# Substitutions in a nanobody against a PII-like signaling protein

The target is a PII-like signaling protein from Paraburkholderia, or possibly one domain of it. The modelled site covers two helical stretches and nearby loops, and the binder is a 121-residue nanobody.

Target sequence: MMKGYQLTFYTEQNKRHGHQTVVECLLSIAKVVGIHGATVVAAAEGVGHAGARHAARFFELADQPFQVIFAVTEGEAEALLEAVRAGNVPVFYTRCPIEFGLLGEHADTKHPVRR

Starting nanobody: QWQLVESGGGLVQAGGSLRLSCTASGFSFGILLLGWYRQTAGNEREWVAWIFSSGKAFYADSVKGRFTISRDNAKNTVYLQMNSLKPEDTAVYYCAAVRFGPSGGYLIAYWGQGTPVTVSS

All structures and effects described here come from computation, with none measured by experiment. Residues are numbered sequentially along each chain, not by an antibody scheme. Every substitution is made in the nanobody, and each round builds on and is compared with the incumbent, the best design so far.

## Round 1

What happens to affinity when phenylalanine 58 to glutamate is introduced into the binder?

Result: Predicted affinity falls sharply. Phe58, in CDR2, rests against the target's Glu78, Ala79 and Glu82, whereas the variant has no reliable modelled position. The substitution removes a broad ring and brings a negative charge toward two acidic residues, and both changes may hurt. The starting design remains the incumbent.

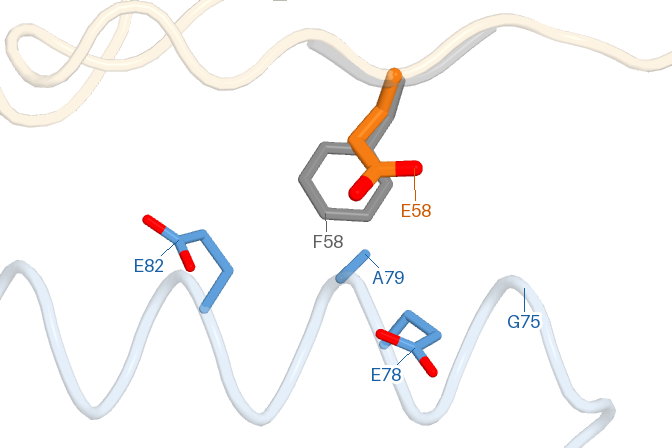
Phenylalanine 58 (gray) to glutamate (orange), laid onto the earlier pose, with target Gly75, Glu78, Ala79 and Glu82 in blue. Throughout, dashed lines are the polar contacts of just the one model drawn; some don't hold up in repeat predictions, and the text doesn't count them.

## Round 2

Does the leucine 107 to valine variant hold on to the target more tightly?

Result: Seemingly not; its predicted grip loosens greatly. Leu107, in CDR3, lies against Ser28, Ile29 and Val32 on a target helix. Valine is also hydrophobic but is shorter, so it may fail to reach across this patch. The variant cannot be placed with confidence and is dropped.

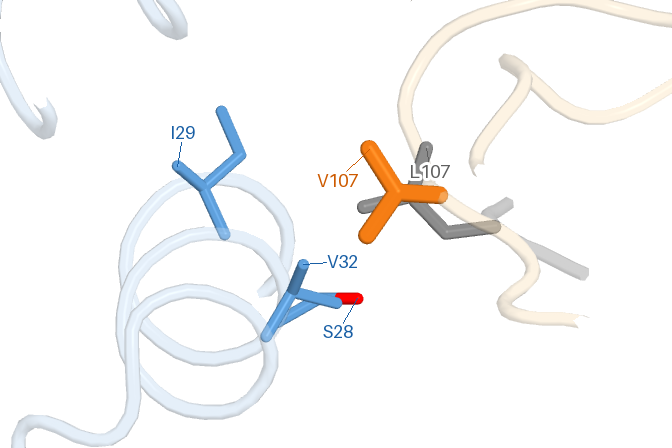
Leucine 107 to valine, beside target Ser28, Ile29 and Val32.

## Round 3

Is the leucine 33 to glycine variant predicted to improve on the incumbent?

Result: No, it is a large step backward. Leu33, in CDR1, only grazes the target's Val32, yet no convincing complex forms without it. So slight a contact hardly explains the loss. The leucine may instead support the nanobody's own loops, where glycine would leave a gap.

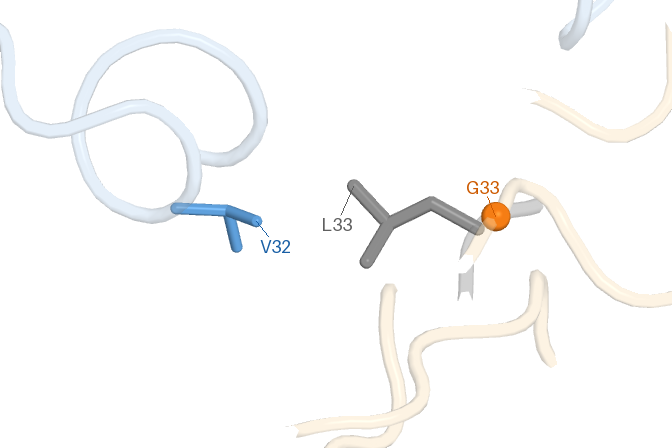
Leucine 33 to glycine, near target Val32.

## Round 4

Does glycine 104 to isoleucine impair binding to the target?

Result: Yes, predicted binding is impaired. Gly104, in CDR3, brushes the target loop at His17, Gly18 and His19, and with isoleucine the binder's placement becomes uncertain. Glycine permits backbone shapes that a branched side chain resists, and CDR3 may rely on one of them.

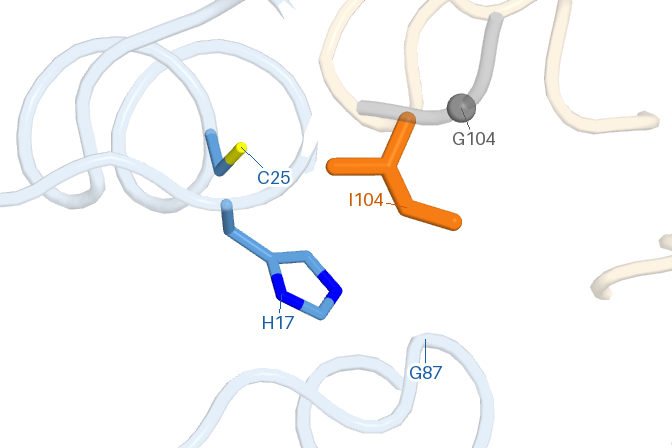
Glycine 104 to isoleucine, with target His17, Cys25 and Gly87.

## Round 5

Does phenylalanine 58 to tyrosine weaken or strengthen the binder's grip?

Result: It greatly strengthens the predicted grip. Tyr58 keeps the ring against the target's Glu78, Ala79 and Glu82 and adds a hydrogen bond to Glu82. A ring bearing a hydroxyl donor seems well suited to this acidic surface.

The binder also shifts. Its framework Tyr37 now hydrogen-bonds to the backbone of target Val32, and its Trp47 meets target Val33 and Gly75. In exchange, binder Leu32 leaves target Ala86, and binder Ser54 and Lys56 lose their contacts with target Glu82. The gain may therefore reflect the new seating as well as the new bond. This variant becomes the incumbent.

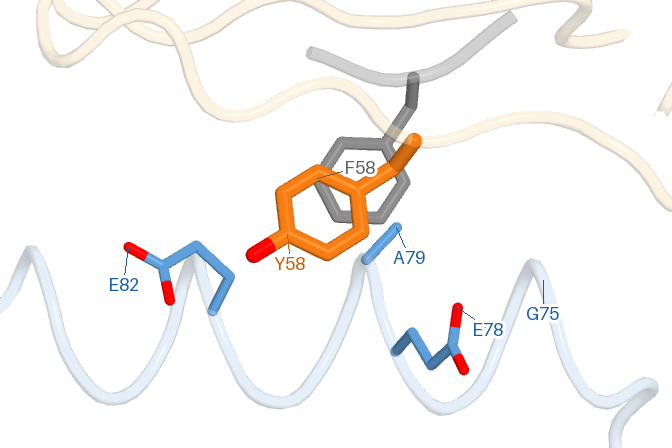
Phenylalanine 58 to tyrosine, with target Gly75, Glu78, Ala79 and Glu82.

## Round 6

Should phenylalanine 52 to leucine, with serine 103 to aspartate, be considered a gain-of-binding variant?

Result: No, it is predicted to lose much of its binding. In the incumbent, Phe52 of CDR2 covers target Glu82 and Ala83, while Ser103 of CDR3 touches target His19. The variant finds no dependable binding position. Losing the flat ring is a plausible cause, but this round cannot separate the two substitutions.

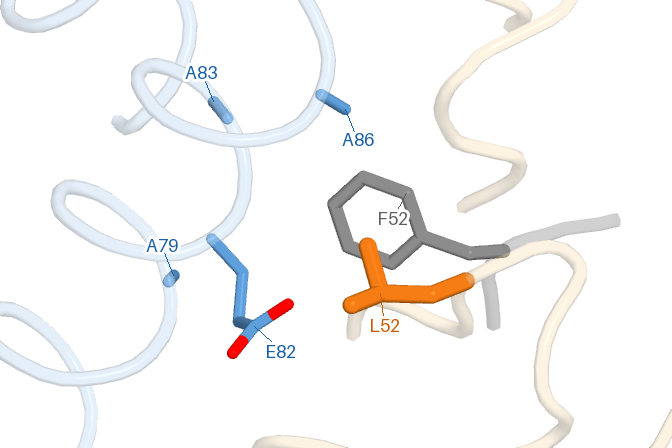
Phenylalanine 52 to leucine, with target Ala79, Glu82, Ala83 and Ala86.

## Round 7

What happens to affinity when tyrosine 106 to glutamate is introduced?

Result: Predicted affinity holds about steady. Tyr106, in CDR3, leans on target Gln20 and makes a backbone hydrogen bond to it. Glu106 keeps the packing without that bond, while binder Ser103 gains a backbone-to-backbone hydrogen bond with target His19. These changes may offset each other, and the ring appears dispensable. The incumbent stays.

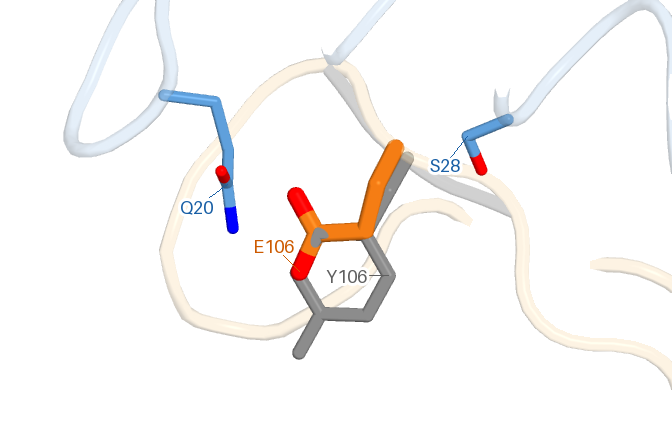
Tyrosine 106 to glutamate, beside target Gln20 and Ser28.

## Round 8

Does the variant with serine 103 to aspartate and tyrosine 106 to lysine hold on more tightly?

Result: Seemingly yes; its predicted grip tightens. Asp103 keeps serine's contact with target His19, adds a backbone-to-backbone hydrogen bond there, and both touches and hydrogen-bonds to target Gln20. Lys106 gives up the backbone bond to target Gln20 but lies along that residue and Ser28. Binder Phe100 trades target Ala86 for Ile29.

Aspartate is a good acceptor for a glutamine amide, which may help secure CDR3, although neither substitution is tested alone. Both pass into the new incumbent. Their success also points suspicion in round 6 toward the loss of Phe52.

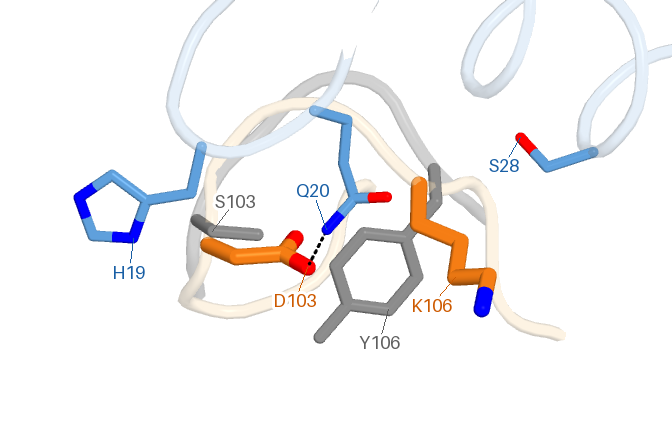
Serine 103 to aspartate and tyrosine 106 to lysine, with target His19, Gln20 and Ser28.

## Round 9

Is tyrosine 59 to valine, with leucine 107 to histidine, predicted to be an improvement?

Result: No, it is a major setback, with no trustworthy model of the complex. Tyr59, in CDR2, only skims target Gly75. The incumbent's Leu107 presses on target Ile29 and Val32 and makes a backbone hydrogen bond to Ser28. Polar histidine probably suits that greasy patch poorly, though the substitution at 59 may contribute.

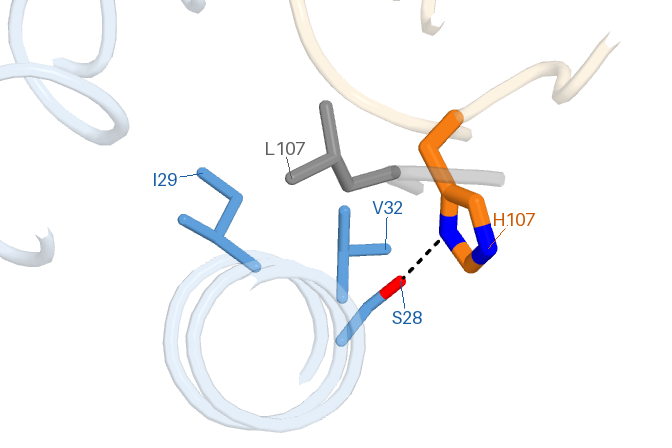
Leucine 107 to histidine, with target Ser28, Ile29 and Val32.

## Round 10

Does tyrosine 58 to lysine impair binding?

Result: Yes, predicted binding is severely impaired. A positive charge might seem a natural partner for target Glu78 and Glu82, but the variant has no reliable placement. Lysine lacks the ring that Tyr58 lays across those residues and Ala79. Since both charges have now fared badly here, aromatic shape appears to matter more than charge.

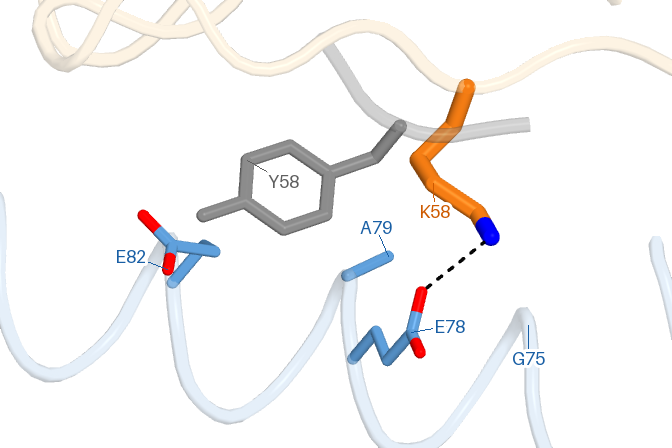
Tyrosine 58 to lysine, with target Gly75, Glu78, Ala79 and Glu82.

## Round 11

Does tyrosine 58 to lysine, with glycine 105 to leucine, weaken or strengthen the grip?

Result: It greatly weakens the predicted grip. Gly105, in CDR3, sits lightly against target His17, Gln20, Cys25 and Ser28, where leucine might be crowded. The complex is again uncertain. Lys58 alone already causes a large loss, so this shows only that Leu105 does not rescue it.

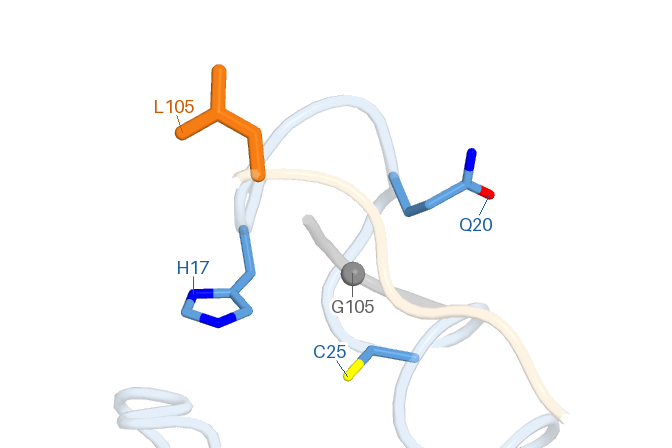
Glycine 105 to leucine, laid onto the earlier pose, with target His17, Gln20 and Cys25.

## Round 12

Should leucine 32 to tyrosine be considered a gain-of-binding variant?

Result: No, it loses predicted binding heavily. In the current incumbent, Leu32 of CDR1 touches target Ala86, whereas Tyr32 makes no lasting target contact. Binder Asp103 also loses its hydrogen bonds to target His19 and Gln20, and binder Lys106 leaves target Ser28. The larger ring may fit poorly and disturb CDR3.

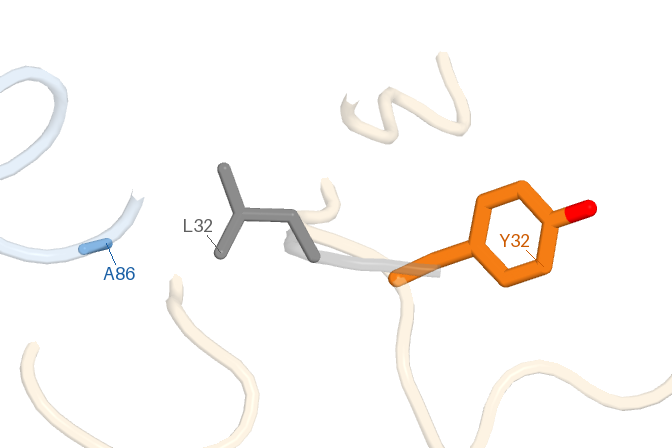
Leucine 32 to tyrosine, near target Ala86.

## Round 13

What happens to affinity when leucine 107 to isoleucine and isoleucine 108 to valine are introduced?

Result: Predicted affinity falls steeply, and no well-defined complex emerges. Ile108, in CDR3, has no consistent target contact, while Leu107 fits against target Ile29 and Val32. Isoleucine, like valine in round 2, branches next to the backbone and may spoil that fit. An indirect effect of Val108 remains possible.

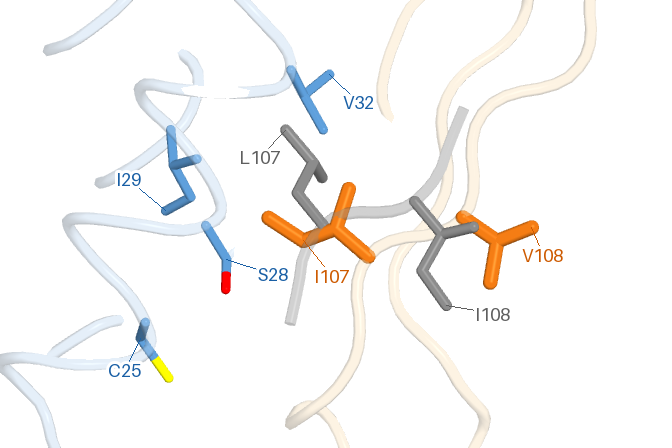
Leucine 107 to isoleucine and isoleucine 108 to valine, with target Cys25, Ser28, Ile29 and Val32.

## Round 14

Does the variant with tyrosine 58 to aspartate and leucine 107 to isoleucine hold on more tightly?

Result: Seemingly not; its predicted grip is far looser and its position unresolved. Aspartate replaces the ring with a short acid facing target Glu78 and Glu82, while isoleucine reshapes the side chain that meets target Ile29 and Val32. Contacts on both helices are at stake, and either substitution could explain the loss.

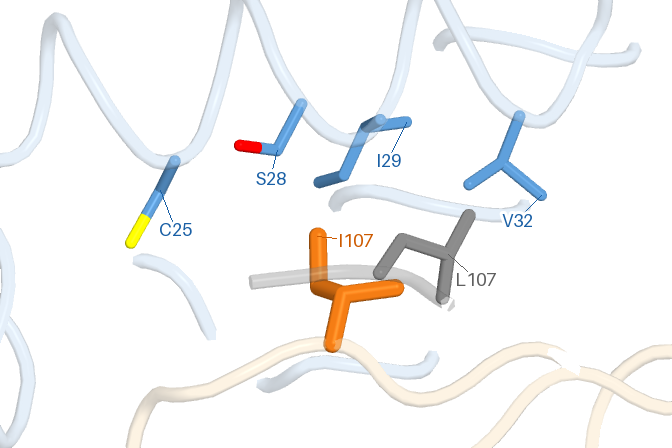
Leucine 107 to isoleucine, with target Cys25, Ser28, Ile29 and Val32.

## Round 15

Is the glycine 104 to serine variant predicted to improve on the incumbent?

Result: No, it is a long step backward. Where glycine only brushes target His17, serine hydrogen-bonds to it, and binder Lys64 gains a salt bridge with target Glu74. However, binder Asp103 loses its hydrogen bonds to target His19 and Gln20, and binder Phe100 moves from target Ile29 to Ala86. Together with round 4, this suggests that the loop shape glycine allows is worth more than an added bond.

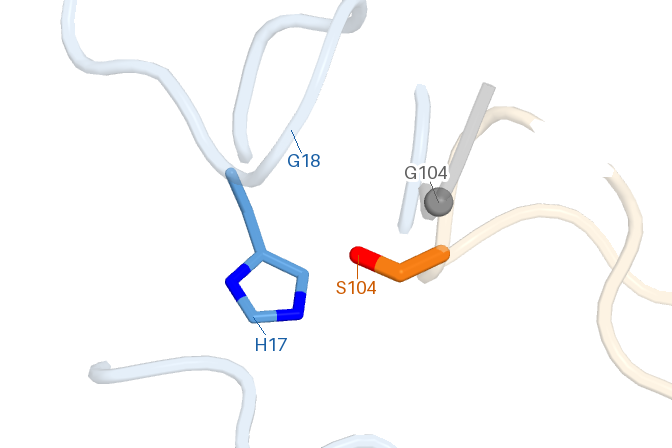
Glycine 104 to serine, beside target His17 and Gly18.

## Round 16

Does phenylalanine 100 to threonine, with glycine 105 to glutamine, impair binding?

Result: Yes, predicted binding is badly impaired, and the binder cannot be confidently positioned. Phe100, in CDR3, spans target Ile29 and Gly87, linking the two helices. Threonine is probably too short for that role, and glutamine may crowd the space near target His17, Gln20 and Cys25. Their separate effects are unknown.

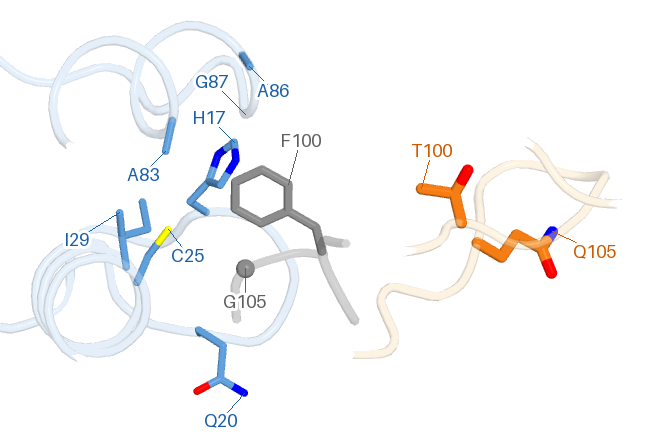
Phenylalanine 100 to threonine and glycine 105 to glutamine, laid onto the earlier pose, with target residues including His17, Gln20, Ile29 and Gly87.

## Round 17

Does tyrosine 58 to threonine, with phenylalanine 100 to methionine, weaken or strengthen the grip?

Result: It weakens the predicted grip. Thr58 still meets target Glu78 and Ala79 but loses Glu82, and Met100 keeps target Gly87 but loses Ile29. The binder also gives up the Lys56 salt bridge to target Glu82, the Asp103 hydrogen bond to target Gln20 and the Lys106 contact with target Ser28. A new hydrogen bond from binder Asp61 to target Thr73 apparently cannot compensate. Each replacement covers less than the original ring, so either may be responsible.

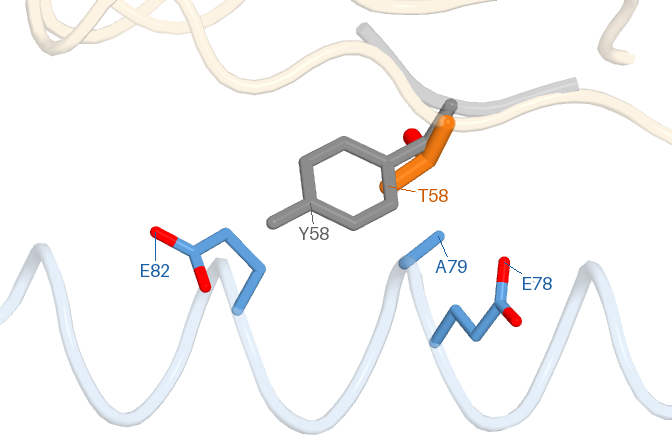
Tyrosine 58 to threonine, with target Glu78, Ala79 and Glu82.

## Round 18

Should leucine 107 to proline be considered a gain-of-binding variant?

Result: No, the predicted loss is large. Pro107 touches target Ser28, Ile29 and Val32, but the backbone hydrogen bond to Ser28 is gone. Proline has no amide hydrogen and constrains the backbone, which may explain why the binder shifts. Its Phe52 gains target Ala79 and its Ser54 bonds to target Glu82, but its framework suffers: Glu44 loses a hydrogen bond to target His36, and Trp47 leaves target Val33 and Glu76.

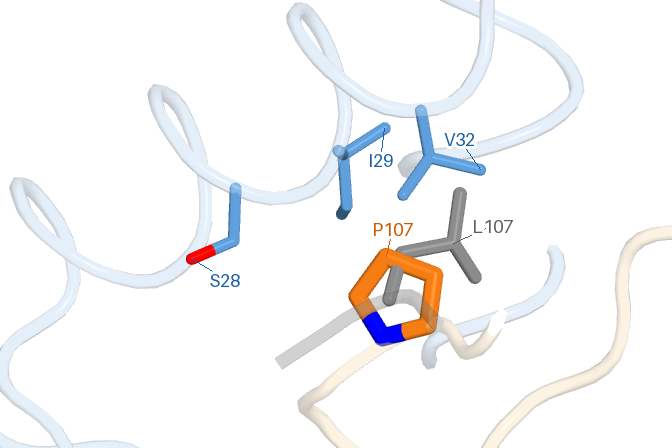
Leucine 107 to proline, with target Ser28, Ile29 and Val32.

## Round 19

What happens to affinity when valine 98 to leucine and isoleucine 108 to valine are introduced?

Result: Predicted affinity falls a long way. In CDR3, position 98 touches target Val32 before and after, and position 108 has no stable target contact in either design. Binder Lys106 loses target Ser28, while binder Tyr37 gains packing against target Val32 and binder Gly104 gains a backbone hydrogen bond to target His17. These modest changes do not explain the loss, and the incumbent stays.

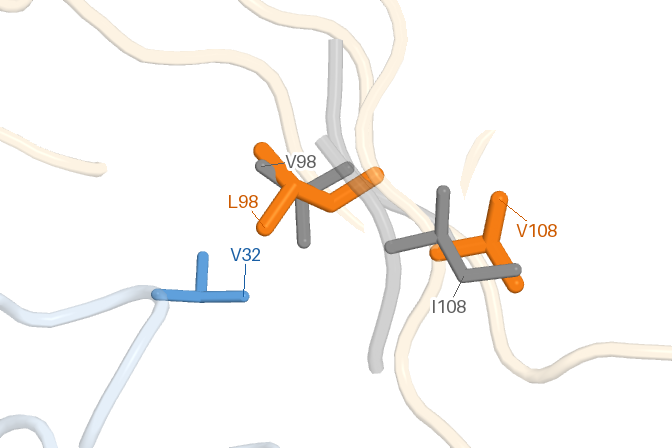
Valine 98 to leucine and isoleucine 108 to valine, near target Val32.

## The best design and what the target wants

The best design is the incumbent from round 8, predicted to bind far better than the start. It carries phenylalanine 58 to tyrosine, serine 103 to aspartate and tyrosine 106 to lysine.

Final nanobody: QWQLVESGGGLVQAGGSLRLSCTASGFSFGILLLGWYRQTAGNEREWVAWIFSSGKAYYADSVKGRFTISRDNAKNTVYLQMNSLKPEDTAVYYCAAVRFGPDGGKLIAYWGQGTPVTVSS

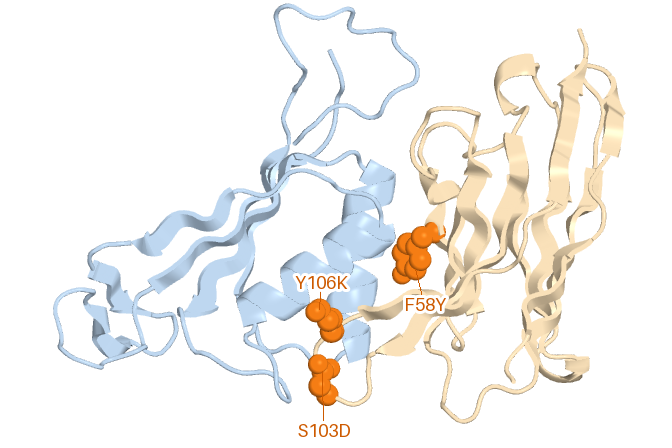
The final complex, with the target pale blue, the binder pale orange and the substituted side chains Tyr58, Asp103 and Lys106 as orange spheres.

On the target's acidic helix, the predictions favor aromatic packing with a hydrogen-bond donor. Tyrosine at binder position 58 supplies both, and it is the only gain traced to a single substitution. Binder Phe52 packs nearby and Lys56 pairs with target Glu82.

On the hydrophobic patch at target Ile29 and Val32, the predictions favor leucine specifically at binder position 107. They also favor keeping the binder's Val98 and Phe100, although these, like Phe52, are changed only alongside other residues. The binder's Tyr37, Trp47 and Trp50 extend the interface around target Val32 and Val33 but are untested.

At the target's His19 and Gln20 loop, the predictions favor the binder's polar pair Asp103 and Lys106, with glycine kept at 104 and, less certainly, at 105. In CDR1, they favor leaving Leu32 and Leu33 in place despite their modest contacts.

The predictions disfavor trading the ring at binder position 58 for either charge, shortening, rebranching or stiffening 107, and adding a side chain at 104, even one that makes a hydrogen bond of its own.